# Binder edits against a DUF2190 family protein

The target was a DUF2190 family protein from unclassified Caudoviricetes.

Target sequence: MAKNLVYPRAEHISVPSPADVKSGDPVVVGTNDAGYAGVAIIDAANSYPVTLDLVGSWLIPVKEKVNAGQRVNVGTDGKLTTGAGKKWGVALEGSAAPGADAHVKPLGAF

Starting binder sequence: GEEYGYDPSEYSYETLVILQKAAYKIAEAYGIKDPAIVLRLLRFMRRNFRGLTAESVREFLRPFL

In silico complex, binder last:
């Protein structure tokens, strides 16, 4: 094994948490223009290690009703919205109503 | 999809959660509060899961104590 490999395929990575997060939370590391998006798979305090899933699909509430392919962002309240926020991912299918769980997928690196 | 170059069962969702919780508990037991060292410990544990023992962890942490 190459000595500089850290996470094979990087589907789950462990990095400093950008905030206090709970398991299942959408997370952005970096800025809106230069970062990556995933889902925390465990609780973590700000700056302490969090393990993020970068590739899976998840059921996460979105403030608005979404359609398949619609972009969702992480707002300043840490929740998914079609409005202003940090770039996070897409809805994979339409949701039932505003505030309902949506089937979403993080972008990974952007 | 098919996994290349490693056994994907070693990195199941449940295993990753267990490893992160273990890293936090080990750091607490050694009095390590620096988040960067806790991350290095977790990274070491993920990369060396098959050979992980109390002794290998202690040896890894020795420079930071």
């Amino acid at each position: 094994m190459a000595k500089n490999l850290v996470y094979p395929r990087a589907e789950h990575i462990s990095v400093p948490s950008p905030a206090d997060v709970k398991s299942g939370d959408p997370v952005v590391v970096g800025t809106n223009d230069a970062g990556y998006a995933g889902v925390a798979i465990i609780d973590a305090a700000n700056s302490y290690p969090v393990t993020l899933d970068l590739v899976g699909s998840w059921l996460i509430p979105v403030k608005e009703k979404v359609n398949a392919g619609q972009r969702v962002n992480v707002g300043t309240d840490g929740k998914l919205t079609t409005g202003a926020g940090k770039k996070w991912g897409v809805a994979l299918e339409g949701s039932a109503a505003p505030g309902a769980d949506a089937h979403v997928k993080p972008l990974g690196a952007f | 999809g098919e996994e290349y170059g490693y056994d994907p069962s070693e990195y199941s969702y449940e295993t990753l959660v267990i490893l992160q919780k273990a890293a936090y508990k080990i750091a607490e037991a050694y009095g390590i509060k620096d988040p960067a060292i806790v991350l290095r410990l977790l990274r070491f544990m993920r990369r060396n899961f098959r050979g992980l023992t109390a002794e290998s962890v202690r040896e890894f942490l020795r420079p930071f104590l």

All structures and binding effects described here were computed, not measured.

## Round 1: Q20→W + R43→V

In the starting design, the first baseline, Q20 of helix 1 lay against target I42 and V50 and hydrogen-bonded to the T51 side chain and the P49 and T51 backbone. Binder R43, in helix 2, touched target V6. With Q20→W + R43→V, the binder was predicted to bind far less avidly. No reliable pose emerged. Tryptophan probably could not reproduce glutamine's hydrogen bonds, but either edit could have been responsible.

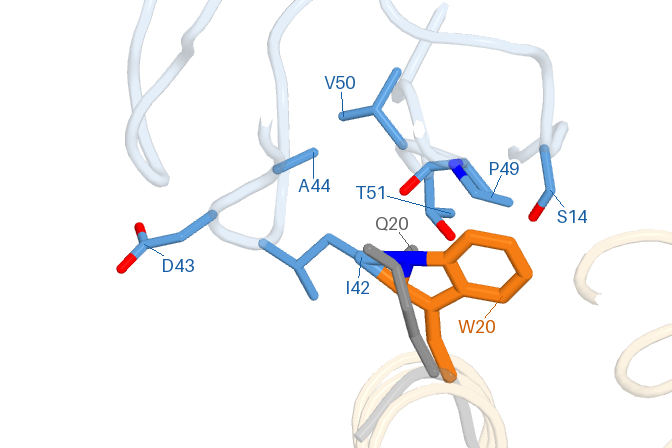
Binder Q20→W, with the old side chain gray and the new one orange, among blue target residues including I42, P49, V50 and T51. These views use one predicted model apiece and draw its polar contacts as dashes; only those that persist from model to model count as bonds in the text.

## Round 2: E2→D

Binder E2 sat in a loop and made no lasting contact with the target. Judged against the baseline, the E2→D variant's predicted hold was neither appreciably firmer nor looser. Aspartate kept the charge and likewise found no steady partner. The edit was not retained.

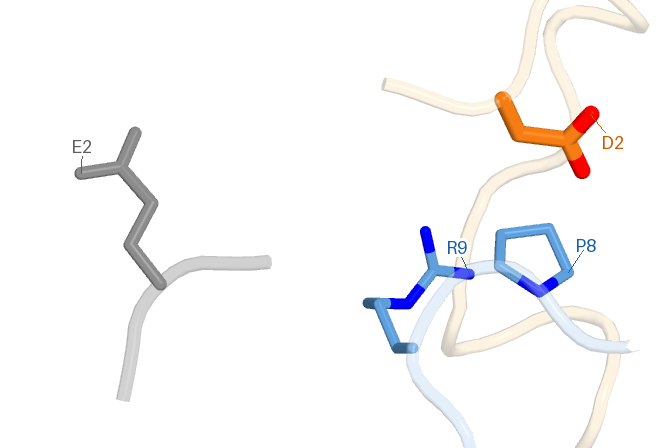
Binder E2→D with target P8 and R9, the old binder superimposed on the new pose.

## Round 3: Q20→N + Y24→R

Q20→N shortened the binder amide that bonded to target P49 and T51, while Y24→R replaced a helix 1 tyrosine that rested on target P49 and bonded to its backbone. The predicted interface was far worse than the baseline's. The binder could not be placed with confidence. Shorter reach, loss of the ring or both may have contributed.

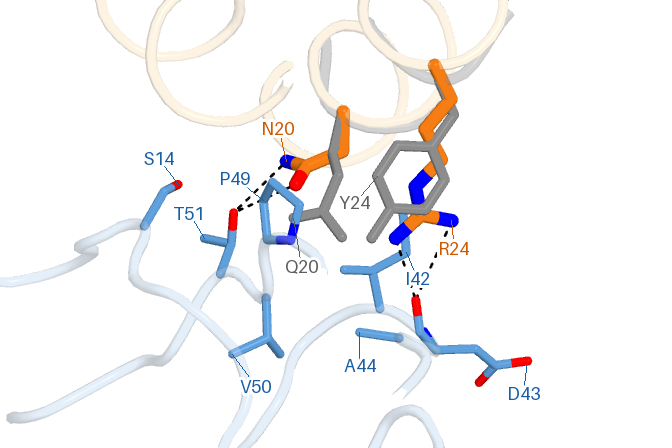
Binder Q20→N + Y24→R near target I42, D43, P49 and T51.

## Round 4: L16→D + K21→F

On binder helix 1, L16 touched target H12 and I41, and K21 touched target I42. Set against the baseline, L16→D + K21→F showed inferior predicted binding. Aspartate hydrogen-bonded to H12 but left I41, while phenylalanine still met I42. Binder R46 also lost its bonds to target S14 and the H12 backbone. A charge beside a nonpolar patch was plausibly costly, although the edits were not separated.

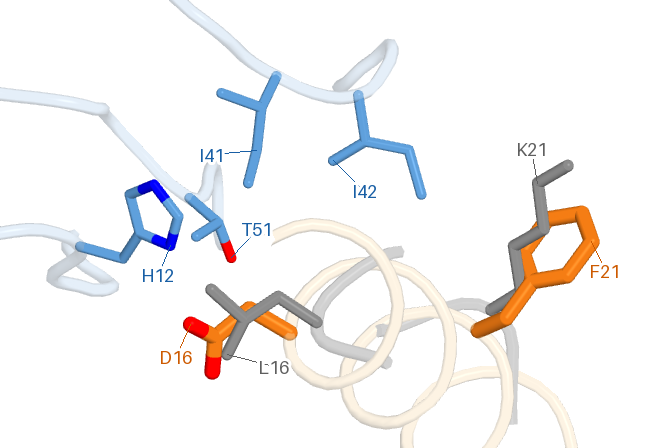
Binder L16→D + K21→F with target H12, I41, I42 and T51.

## Round 5: R43→W

Binder R43, which leaned on target V6, was changed alone. With R43→W, the binder was expected to bind far less avidly. It had no dependable placement on the target. One modest contact hardly explained so large a loss; perhaps a rigid ring could not fit where the flexible, charged arginine had lain.

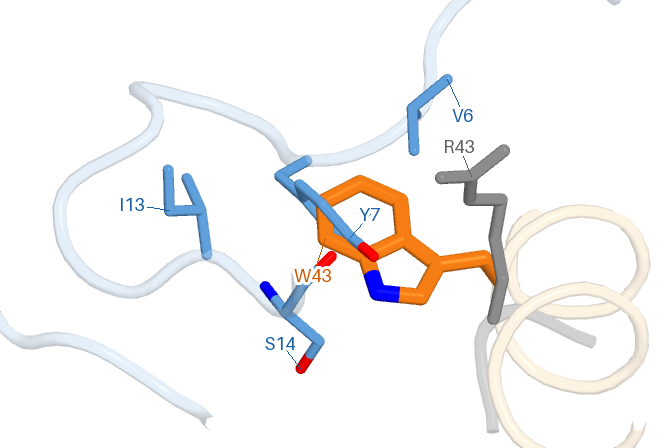
Binder R43→W overlaid on the earlier pose, with target V6, Y7, I13 and S14.

## Round 6: Q20→M + R43→Y

Q20→M + R43→Y removed the binder amide bonded to target P49 and T51, along with the arginine beside target V6. The modelled hold was far looser than the baseline's. No convincing complex resulted. Methionine resembles glutamine in length and lacks its polar tip, but its effect could not be distinguished from that of the tyrosine.

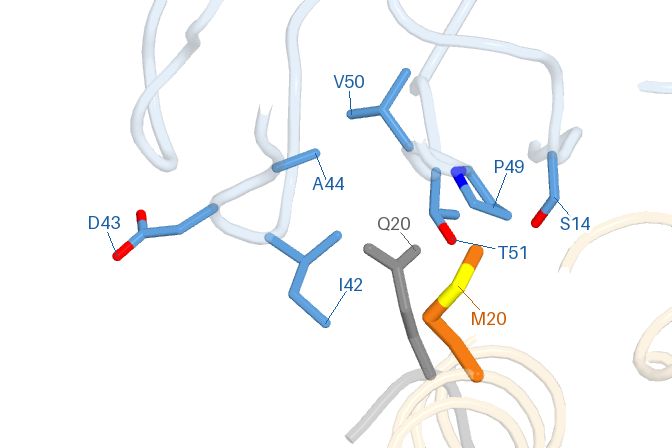
Binder Q20→M among target I42, P49, V50 and T51.

## Round 7: P35→L

P35, at the start of binder helix 2, nestled against target S47 and Y48. For P35→L, the computed interface fell far below that of the baseline. Its geometry remained uncertain. Proline is compact and often suits the first turn of a helix, so leucine may have disturbed both fit and local shape.

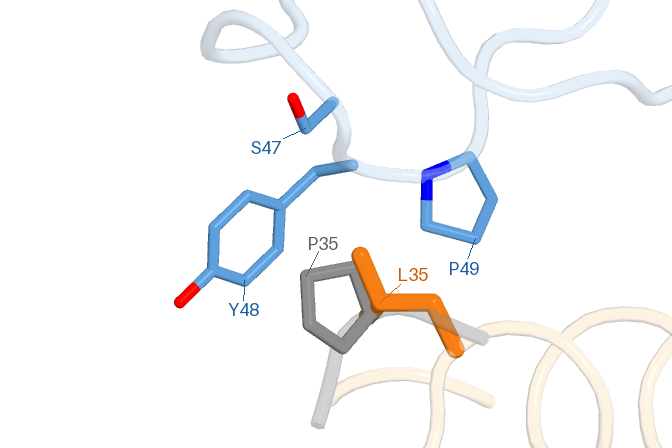
Binder P35→L beside target S47, Y48 and P49.

## Round 8: R43→Y

R43→Y changed the binder's contact with target V6, this time leaving binder Q20 intact. Compared with the baseline, predicted binding proved far inferior. Again no trustworthy pose appeared, suggesting that aromatic rings suited position 43 poorly. Because this edit sufficed alone, the loss in round 6 could not be pinned on methionine.

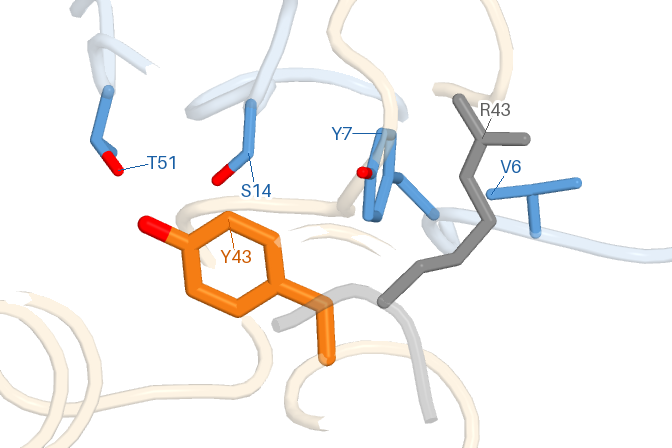
Binder R43→Y overlaid on the earlier pose, with target V6, Y7, S14 and T51.

## Round 9: L42→V

L42, in binder helix 2, touched target S14. With L42→V, the binder was predicted to bind more avidly, and the variant became the baseline. Valine met target P49 instead, and binder Y24 gained contact with target Y48. Closer packing around these two residues may have outweighed a new approach of like charges, binder E10 and target E11.

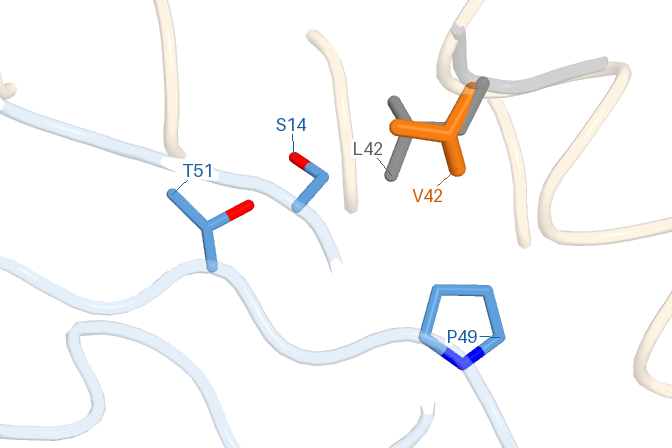
Binder L42→V with target S14, P49 and T51.

## Round 10: D34→L + V38→F

Binder loop residue D34 had no regular target partner, whereas V38 in helix 2 sat against target Y48 and P49. Judged against the new baseline, the predicted hold of D34→L + V38→F was far looser. No contacts could be assigned confidently. Phenylalanine may have crowded the target, or removing aspartate may have destabilized the start of the helix.

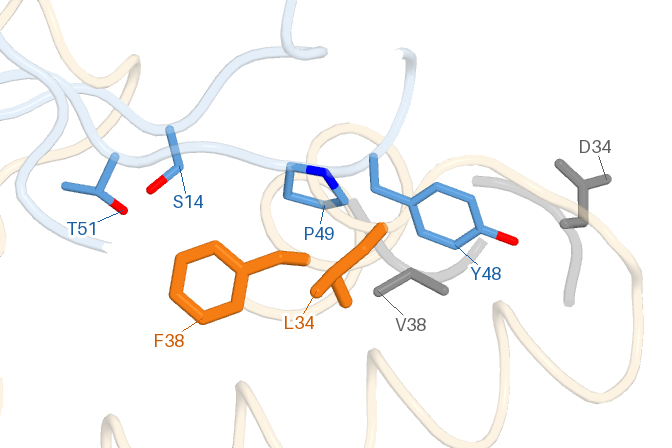
Binder D34→L + V38→F overlaid on the earlier pose, with target S14, Y48, P49 and T51.

## Round 11: Y13→W

Y13, in binder helix 1, lay against target I41 and W58. The predicted interface for Y13→W was worse than the baseline's. Tryptophan exchanged both partners for target H12. Elsewhere, binder R43 left target V6, and binder R47 lost its bond to the target K3 backbone. The larger ring probably fitted the original site poorly.

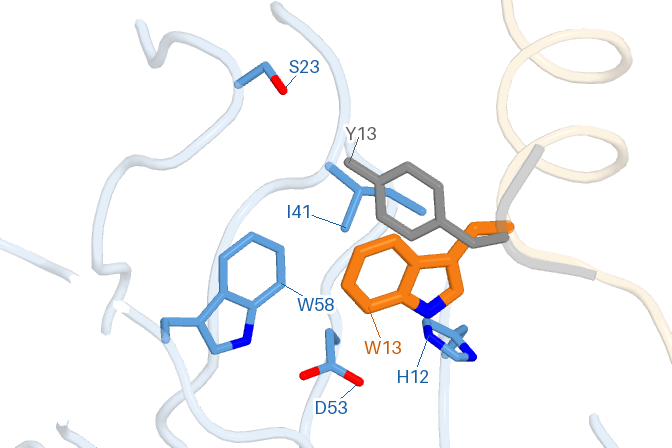
Binder Y13→W near target H12, I41, D53 and W58.

## Round 12: V42→T

V42→T put a hydroxyl on the binder side chain touching target P49. Set against the baseline, its computed binding was essentially indistinguishable, and valine stayed. Threonine only grazed target S14 and P49. Binder Q20 gained a hydrogen bond to target S14 but lost its V50 contact and its bonds to the P49 and T51 backbone, suggesting some latitude in its partners.

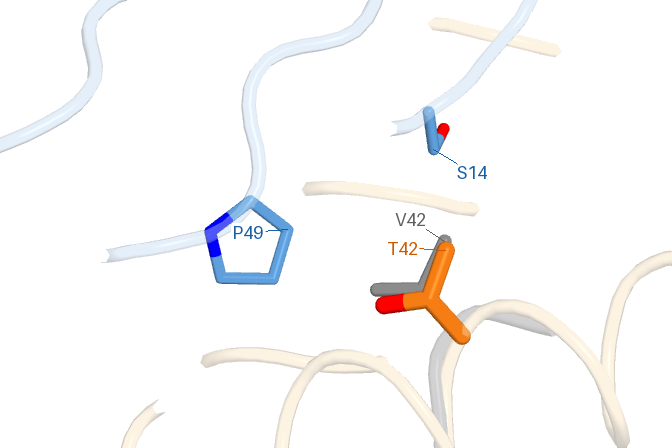
Binder V42→T beside target S14 and P49.

## Round 13: R47→D

R47, in binder helix 2, hydrogen-bonded to the backbone of target K3. With R47→D, far less avid binding was predicted. The binder found no well-defined position. Aspartate is short, oppositely charged and unable to donate a side-chain hydrogen bond to a carbonyl, any of which could have mattered.

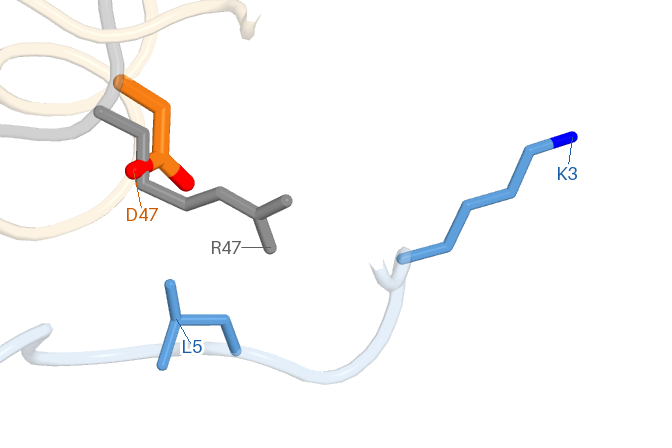
Binder R47→D with target K3 and L5.

## Round 14: P8→K + R46→M

Binder loop residue P8 merely brushed target R9. Binder R46, in helix 2, rested on target Y7 and bonded to S14 and the H12 backbone. The modelled hold of P8→K + R46→M was much looser than the baseline's. Its pose was unresolved. Losing arginine's hydrogen bonds was a plausible cause, though a more flexible loop could also have contributed.

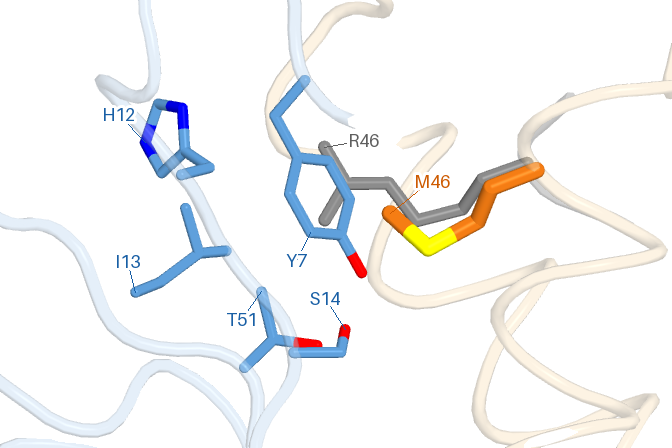
Binder R46→M near target Y7, H12, I13 and S14.

## Round 15: Y13→W + L39→R

Binder Y13 touched target I41 and W58, while L39 in helix 2 covered target S14, V15, P16 and P49. For Y13→W + L39→R, the computed interface was far worse than the baseline's. The pose shifted: tryptophan met target H12 and I41, and arginine kept P16 and P49 while bonding to the S47 backbone. Binder Q20 and R43 lost touch with target I42 and V6, respectively. Added bulk may have displaced the binder, but tryptophan had already been unfavorable alone, leaving arginine's own effect uncertain.

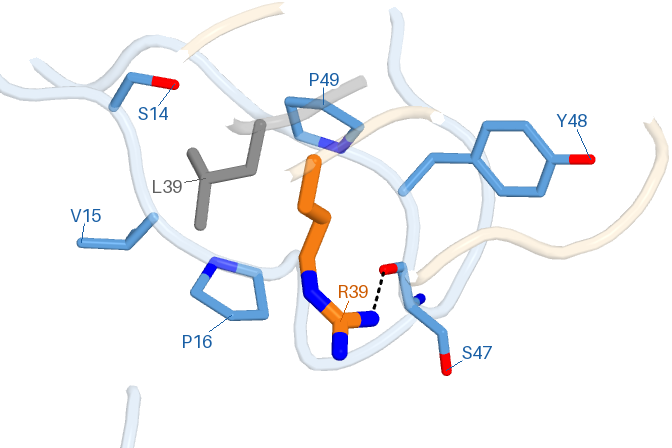
Binder L39→R among target S14, V15, P16, S47 and P49.

## Round 16: Y13→M

Y13→M replaced the binder ring lying on target I41 and W58 with a flexible chain. Set against the baseline, the variant was superior in predicted binding and was carried forward. Methionine kept both partners and also touched target D53. It probably followed this surface more easily than either tyrosine or tryptophan.

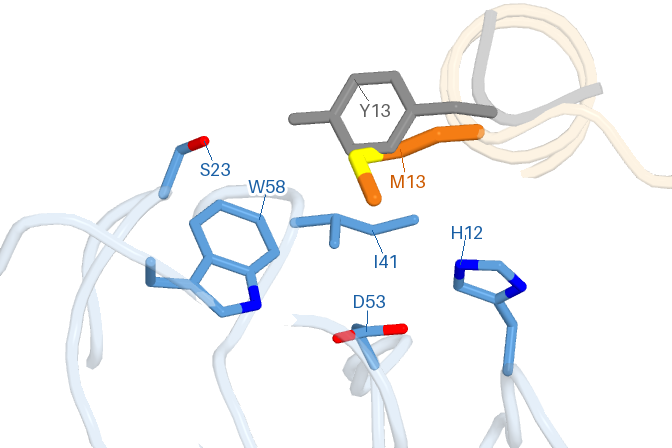
Binder Y13→M near target H12, I41, D53 and W58.

## Round 17: L39→N + V42→L

Binder L39 contacted target S14, V15, P16 and P49, and binder V42 shared P49. With L39→N + V42→L, the binder was expected to bind more avidly, and both edits entered the baseline. Asparagine retained P16 and P49 and bonded to the target S47 backbone, while the restored leucine spanned S14 and P49. On helix 1, binder L16 reached target T51, V17 reached target I42, and Q20 gained a bond to the target D43 backbone while losing some packing against P49.

A smaller residue at 39 may have made room for leucine at 42, which would reconcile this result with round 9. Neither edit could be credited alone.

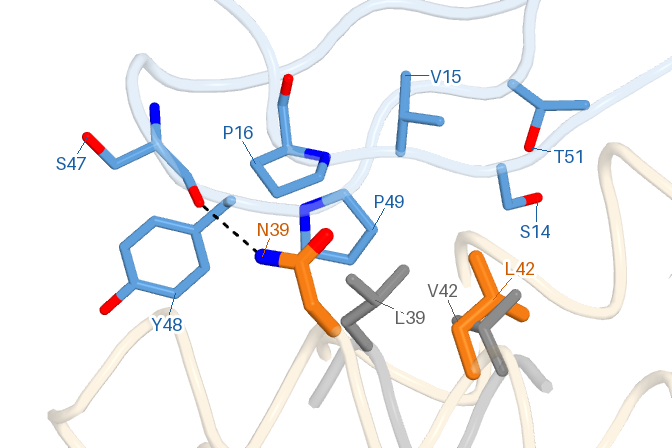
Binder L39→N + V42→L with target S14, P16, S47 and P49.

## Round 18: P35→R

P35→R replaced the binder proline beside target S47 and Y48. Judged against the baseline, the predicted hold was looser. Arginine kept both contacts and bonded to the target N46 backbone, and binder Y11 and L16 gained packing. However, binder M13 left target W58, and binder K33 and R46 lost hydrogen bonds to target Y48 and H12, respectively. As with leucine here, removing proline may have altered how the helix sat.

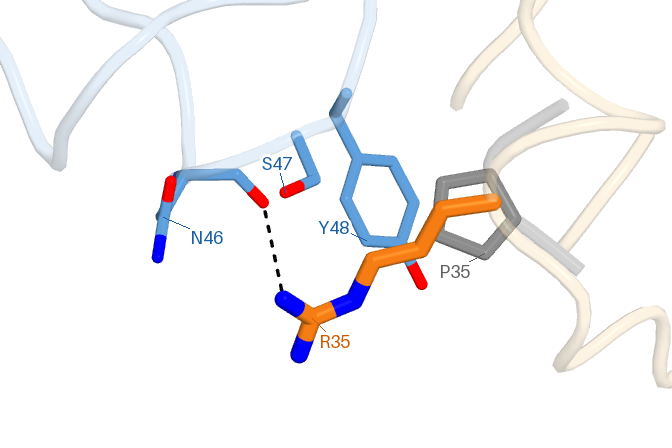
Binder P35→R beside target N46, S47 and Y48.

## The resulting design

The best design came from round 17, and its sequence was: GEEYGYDPSEYSMETLVILQKAAYKIAEAYGIKDPAIVNRLLRFMRRNFRGLTAESVREFLRPFL

It differed from the start only by Y13→M + L39→N, since position 42 had returned to leucine. Its predicted binding was far better than the starting design's, and its interface was modelled with confidence.

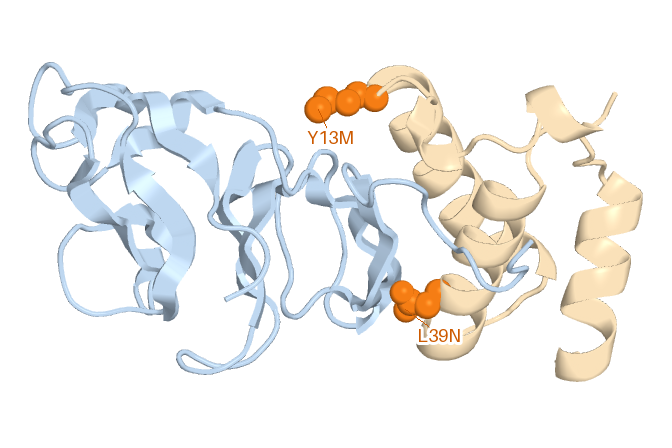
The whole final complex, with the target pale blue, the binder pale orange and the side chains of Y13→M + L39→N as orange spheres.

## What the target asked of a binder

On binder helix 1, the predictions favored flexible, nonpolar methionine at 13 against target I41 and W58, with binder L16 and V17 extending the packing. Binder Q20 and Y24 supplied hydrogen bonds around target P49 and T51, although neither was edited alone.

On helix 2, they favored proline at 35, with compact V38 beside target Y48 and P49. Positions 39 and 42 were best considered together: valine improved position 42 when 39 was leucine, but asparagine at 39 with leucine at 42 did better still. Binder R43, R46 and R47 offered long, positively charged side chains to the target's N-terminal region, with single edits supporting arginine at 43 and 47.

The predictions argued against tryptophan at 13, leucine or arginine at 35, aromatic rings at 43 and aspartate at 47. Paired edits also cast doubt on an acid at 16 and added bulk at 38 or 39. A new hydrogen bond was not enough in itself: the favored edits improved local fit while largely preserving the contacts of both helices.